# Tuning a nanobody against a transcription elongation factor

The target is a transcription elongation factor from Candidatus Verstraetearchaeota.

Target sequence: MGGRKRRKIIKKPPKRLPTVFACPNCGNKSISIDVKKEEGRALVRCGVCGIKAEVQISPIEDAVDAYGKFIDDYYHERKLIVAQAGS

Starting nanobody, numbered sequentially along the chain: EVQLQASGGGLVQAGGSLRLSCAASGRTSDIYVSAWFRQAPGKEREFVTAISWLGRSTSYTDSVKGRFTISRDNAKNTVYLEMNSLKPEDTAVYYCATGIGIFSNGIRLPEFYDYWGQGTQVTVSS

Every structure and outcome here is a computational prediction, with no experiment to confirm it.

## 1. F112E

Binder F112, in CDR3, becomes glutamate. Its contacts are unknown because the starting nanobody, our first working design, cannot be placed reliably on the target. Of the two, the working design is the better predicted binder. The variant's placement is also uncertain, so no contact explains the loss.

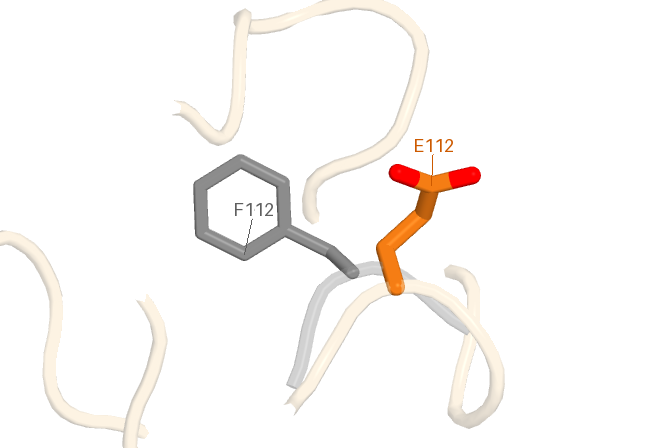
F112E, with the old binder laid onto the new pose, the old side chain gray and the new one orange; target residues, blue in close-ups, are too distant to draw here. These views use one predicted model apiece and draw its polar contacts as dashes; the discussion ignores those that don't recur across predictions.

## 2. F112K

The same phenylalanine becomes lysine. Against the target, this variant is predicted to perform worse than the working design. Its binding mode is unresolved, but since both charges lose, the position may prefer a hydrophobic side chain.

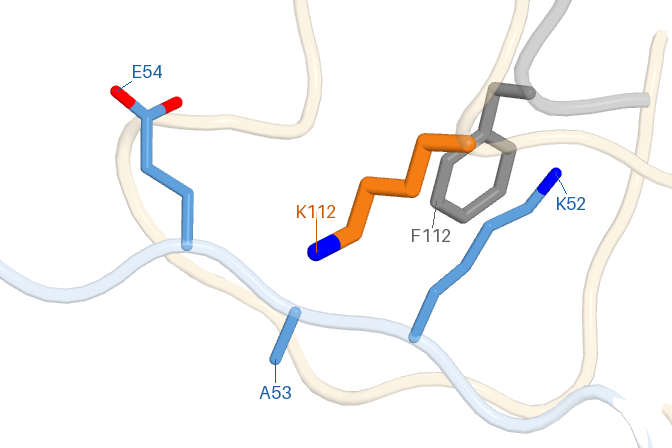
F112K beside target K52, A53 and E54.

## 3. S104A

Binder S104, a CDR3 residue with no known partner, loses its hydroxyl. Predicted binding is essentially unchanged, and the working design keeps serine. The hydroxyl seems dispensable in this background, though there is no trustworthy pose to show why.

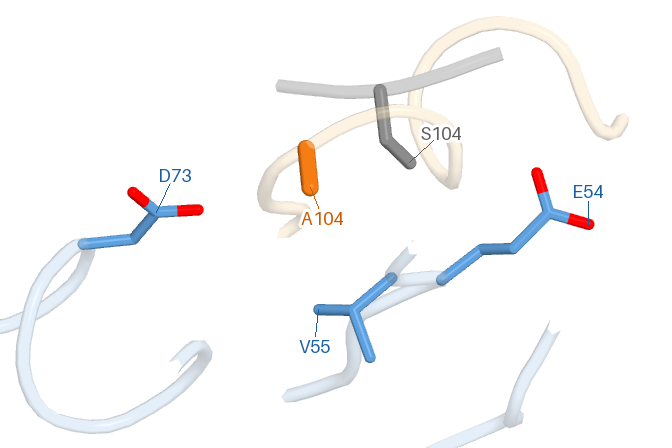
S104A with target E54, V55 and D73.

## 4. D114S

Serine replaces binder D114 in CDR3, whose contacts are likewise undetermined. The variant is expected to bind less tightly than the working design. The negative charge may matter, but the complex is too uncertain to identify a partner.

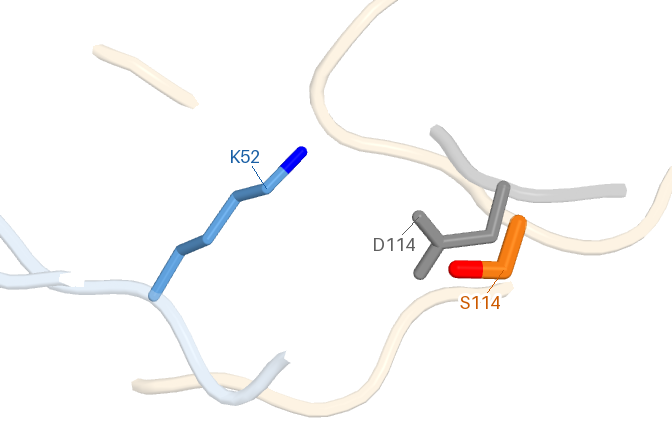
D114S beside target K52.

## 5. D30E

Binder D30 in CDR1, also without defined contacts, grows by one methylene. Between this variant and the working design, neither is clearly the better predicted binder, so aspartate stays. The pose remains unsettled; keeping the charge may be what makes the swap tolerable.

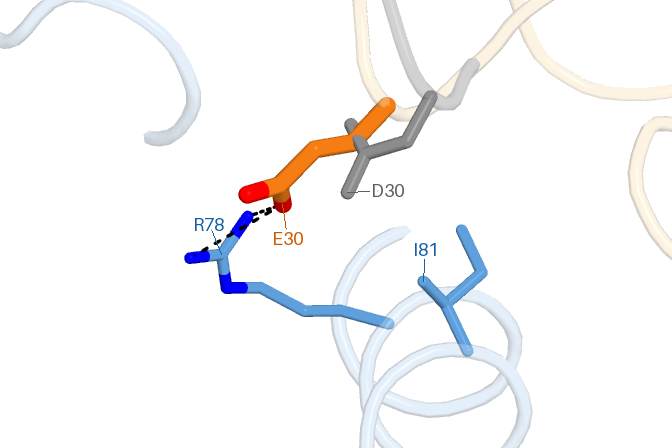
D30E with target R78 and I81.

## 6. I100S

Binder I100 in CDR3, its partners unknown, becomes a small, polar serine. The variant performs worse than the working design in the prediction. Lost hydrophobic surface is a plausible cause, although no dependable structure supports it.

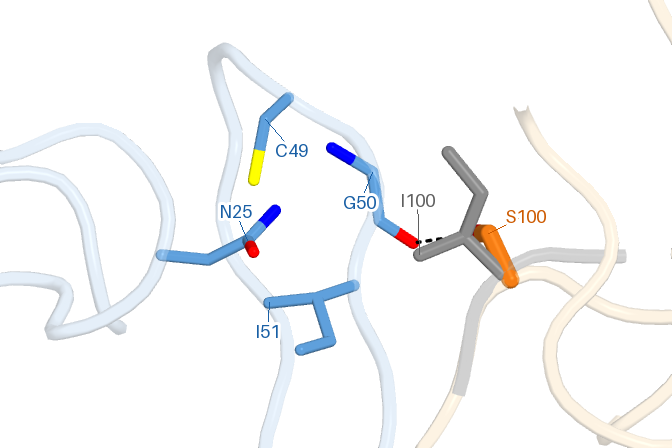
I100S with target N25, C49, G50 and I51.

## 7. N105K, G106K and F112D

Three binder CDR3 residues with no established contacts become charged. Predicted binding weakens relative to the working design. This variant has no clear placement either. F112D echoes the earlier losses with charge at that position, but the two lysines could share the blame.

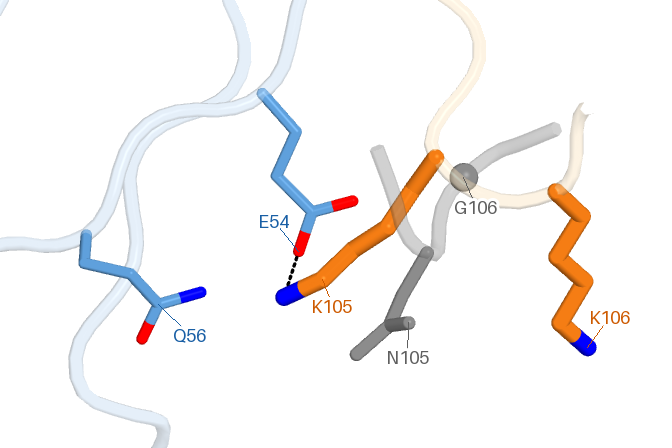
N105K and G106K with target E54 and Q56.

## 8. G106F

Binder G106, with no side chain and no assigned contacts, becomes phenylalanine. The variant is predicted to bind far more tightly and becomes the working design.

The complex now has a well-defined pose, in which binder F106 rests against L43, K52 and A53 in the target's strands. An aromatic ring suits this surface: leucine and alanine are nonpolar, as is the stalk of lysine. Covering the patch probably anchors CDR3, and replacing a flexible glycine may also steady the loop.

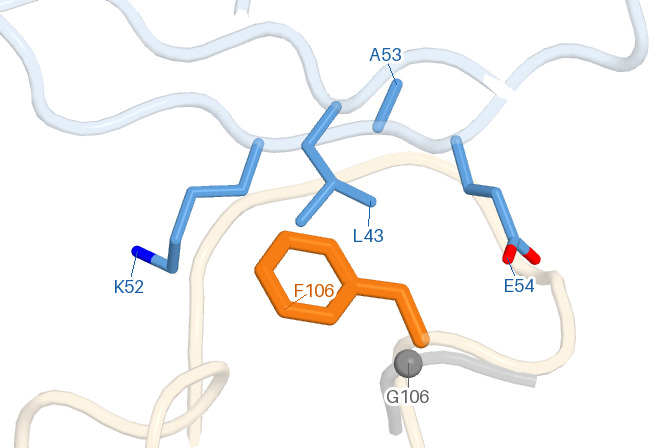
G106F with target L43, K52, A53 and E54.

## 9. S104D

Binder S104, which only grazes target E54, becomes aspartate. Of the two designs, the working design is the better predicted binder. The new aspartate lies against target E54 and hydrogen-bonds to its backbone, but also brings two negative charges together. Repulsion likely outweighs the added bond, which fits the earlier tolerance of uncharged alanine.

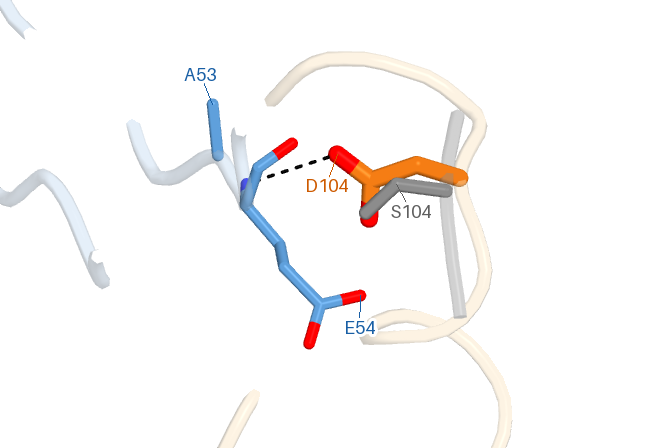
S104D beside target A53 and E54.

## 10. I31Y, S104R and F112Y

In the working design, binder I31 in CDR1 contacts target Y74, binder S104 brushes target E54, and binder F112 lies against target K52, with a backbone hydrogen bond to it. With all three enlarged, the variant is predicted to perform far worse. It no longer docks convincingly. Crowding is possible, but no single mutation can be held responsible.

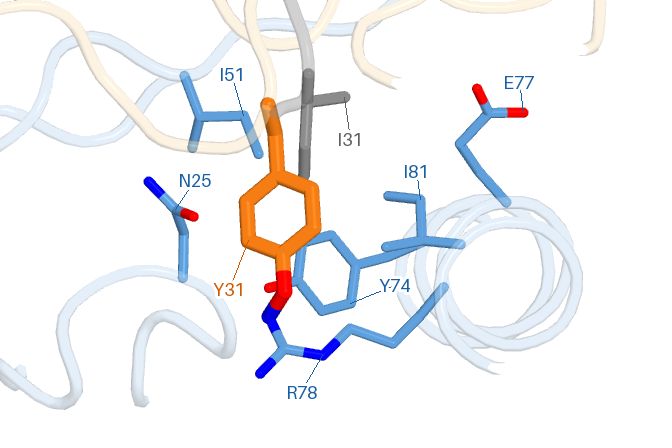
I31Y with target N25, I51, Y74, E77, R78 and I81.

## 11. D30S

Serine replaces binder D30, which forms a salt bridge with target R78. Modelled binding weakens relative to the working design. Serine makes only a glancing contact with target N25. The lost charge pair is the likely cost, consistent with glutamate being tolerated here earlier.

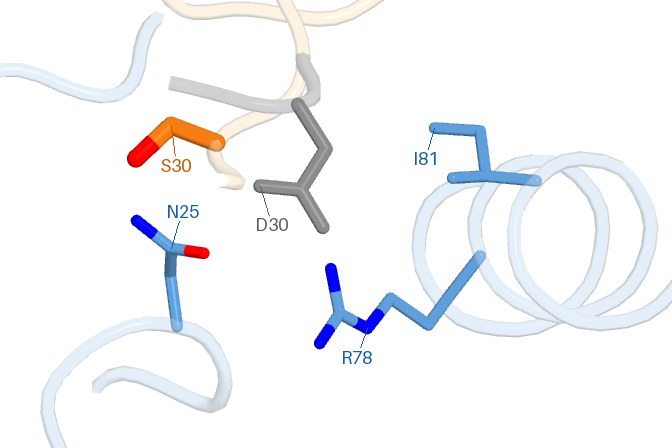
D30S with target N25, R78 and I81.

## 12. I100E

Binder I100 becomes glutamate. The isoleucine sits against target I51 and shares a backbone-to-backbone hydrogen bond with target K52. The variant is expected to bind far less tightly than the working design, and its pose becomes unreliable. Together with I100S, this suggests that target I51 needs a nonpolar neighbour, since burying a polar group costs it its bonds to water.

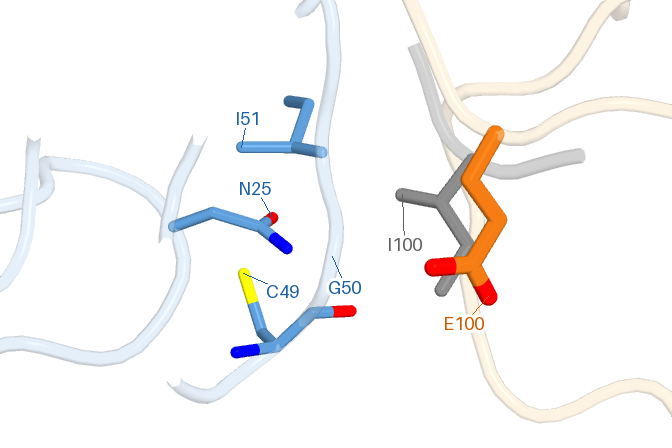
I100E with target N25, C49, G50 and I51.

## 13. I100N, S104T and D114E

These mutations alter binder I100, which meets target I51 and K52; binder S104, which skims target E54; and binder D114, which forms a salt bridge with target K52. Of the two designs, the working design is by far the better predicted binder. The variant's contacts cannot be read with confidence. Another polar residue at binder position 100 is a reasonable suspect, but its effect is not isolated.

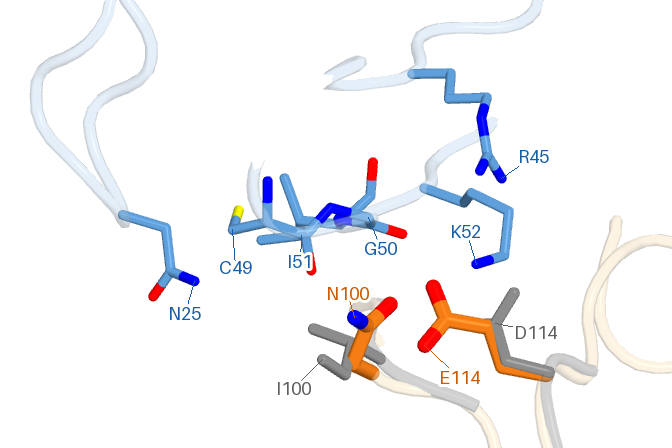
I100N and D114E, with the variant laid onto the earlier design's pose, among target N25, R45, C49, G50, I51 and K52.

## 14. Y113F

Binder Y113 in CDR3, which has no consistent contact with the target, loses its hydroxyl. The variant is predicted to perform far worse than the working design. The defined pose disappears, and interface contacts do not explain why. Perhaps the hydroxyl supports the loop's shape from within the nanobody.

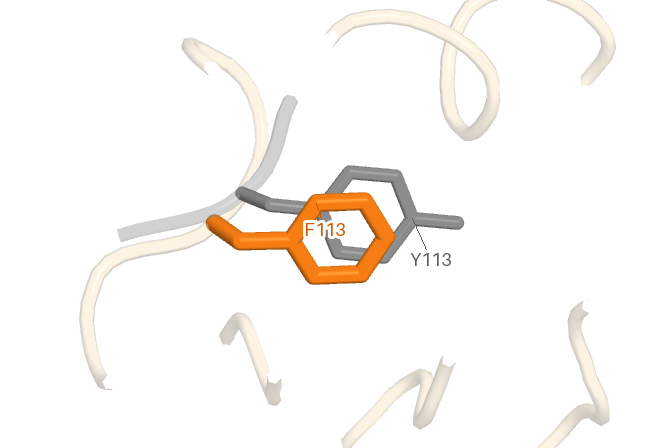
Y113F, with no target residue near enough to draw.

## 15. I107V

Binder I107 in CDR3, which also lacks a consistent target contact, loses a methyl group. Predicted binding improves greatly, and the working design now carries G106F and I107V.

Valine makes no lasting contact either, while binder I102 loses its contact with target D73. Neither observation accounts for the gain, which might come from how CDR3 folds against the rest of the nanobody.

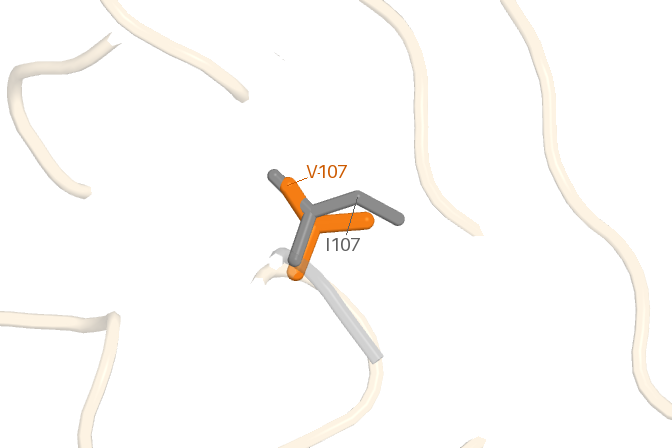
I107V, with no target residue near enough to draw.

## 16. D30S

In this background, binder D30 pairs with target R78 and also touches target I81. With serine in its place, the variant is predicted to bind less tightly than the working design. Serine finds no stable partner. Binder I31 gains contact with target R78, while binder I102 loses contact with target Y74. Again, the missing salt bridge probably contributes.

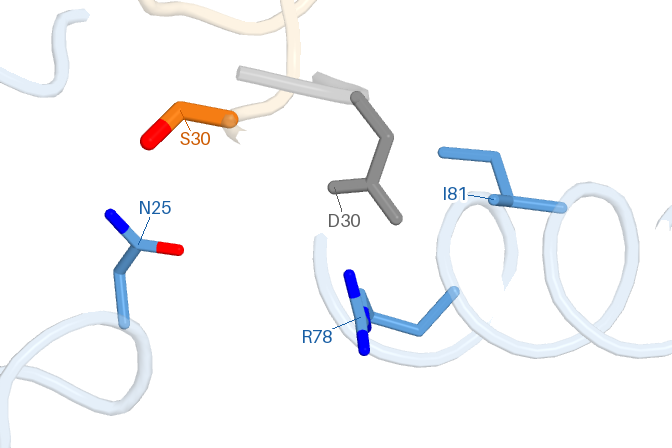
D30S beside target N25, R78 and I81.

## 17. I102Y

Tyrosine replaces binder I102 in CDR3, which bonds backbone to backbone with target K52 and nestles against target A53, Y74 and E77. Of the two, the working design is much the better predicted binder. The variant has no dependable pose. Isoleucine sits between a target strand and helix, where a large ring may not fit.

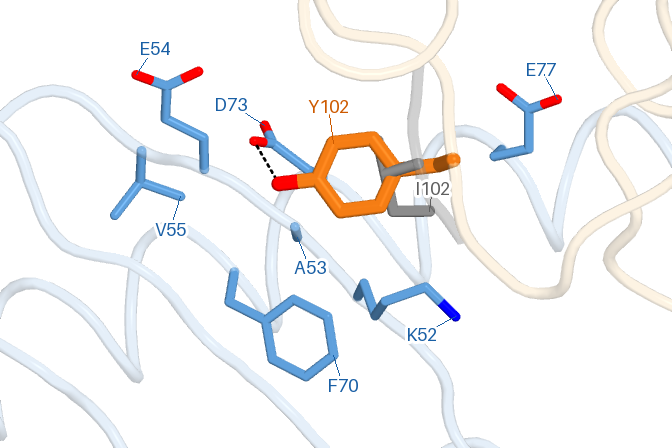
I102Y with target K52, A53, E54, V55, F70, D73 and E77.

## 18. D30S, W53S and I100P

Binder D30 pairs with target R78 and, like binder W53 in CDR2, leans on target I81. Binder I100 contacts target I51 and bonds to the backbone of target K52. With two serines and a proline in their places, the variant is predicted to perform better and becomes the working design.

Binder S30 touches target I81 without the salt bridge, and binder S53 only skims target E77 and I81. Binder P100 covers target G50 and I51 and keeps the backbone bond, which proline can accept through its carbonyl. Elsewhere, binder I31 gains target R78, and binder I102 exchanges target E77 for F70 and D73.

Proline may stiffen the loop while keeping the site nonpolar. Since D30S alone loses twice, its companions probably compensate for it or change its effect, but neither can be credited individually.

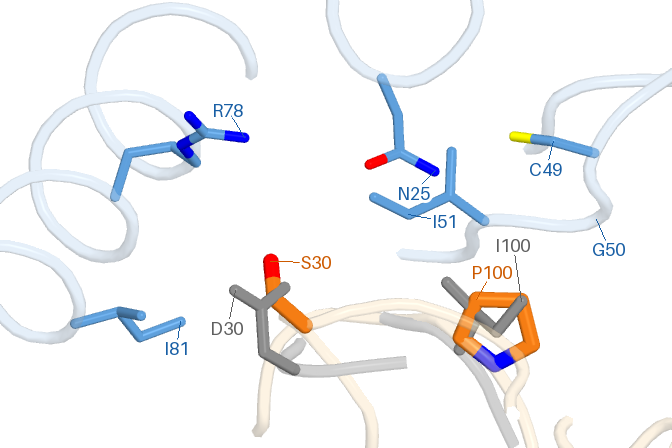
I100P and D30S with target N25, C49, G50, I51, R78 and I81.

## What the target wants from a binder

The best design overall carries D30S, W53S, I100P, G106F and I107V. It is predicted to bind far better than the starting nanobody, with a confidently modelled interface.

Final sequence: EVQLQASGGGLVQAGGSLRLSCAASGRTSSIYVSAWFRQAPGKEREFVTAISSLGRSTSYTDSVKGRFTISRDNAKNTVYLEMNSLKPEDTAVYYCATGPGIFSNFVRLPEFYDYWGQGTQVTVSS

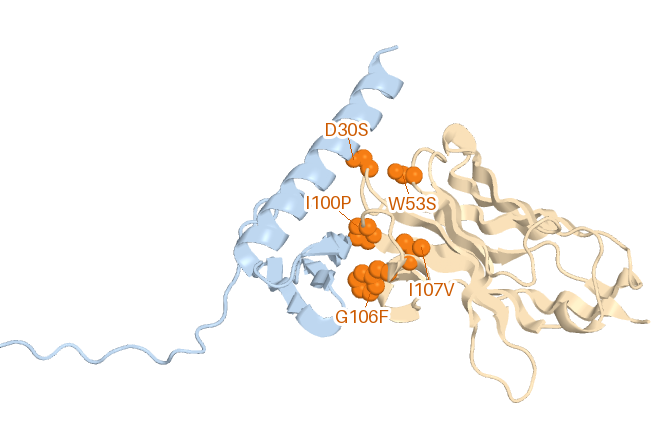
The final complex, with the target pale blue, the binder pale orange and the side chains that differ from the start as orange spheres.

The predictions favor a CDR3 that follows the target strand from G50 to E54, with backbone hydrogen bonds from binder positions 100, 102, 105 and 106. Nonpolar side chains accompany those bonds: phenylalanine at 106 against target L43 and K52, proline or isoleucine at 100 against target I51, and isoleucine at 102 between strand and helix. Target K52 takes both packing from binder F112 and a salt bridge from binder D114. Beside target E54, a small, uncharged residue suits binder position 104, where the final serine makes a hydrogen bond.

Along the target helix, the modelled interface relies on hydrophobic binder residues: I31 meets target Y74, E77, R78 and I81, and L54 meets target L80, I81 and Q84. Aspartate is favored over serine at binder position 30 when that is the only change; serine comes out ahead only alongside W53S and I100P. Binder V107 and Y113 are favored even without steady target contacts.

The predictions argue against polar side chains at binder position 100, tyrosine at 102, negative charge at 104, either charge at 112, and removing the hydroxyl at 113 or the acid at 114.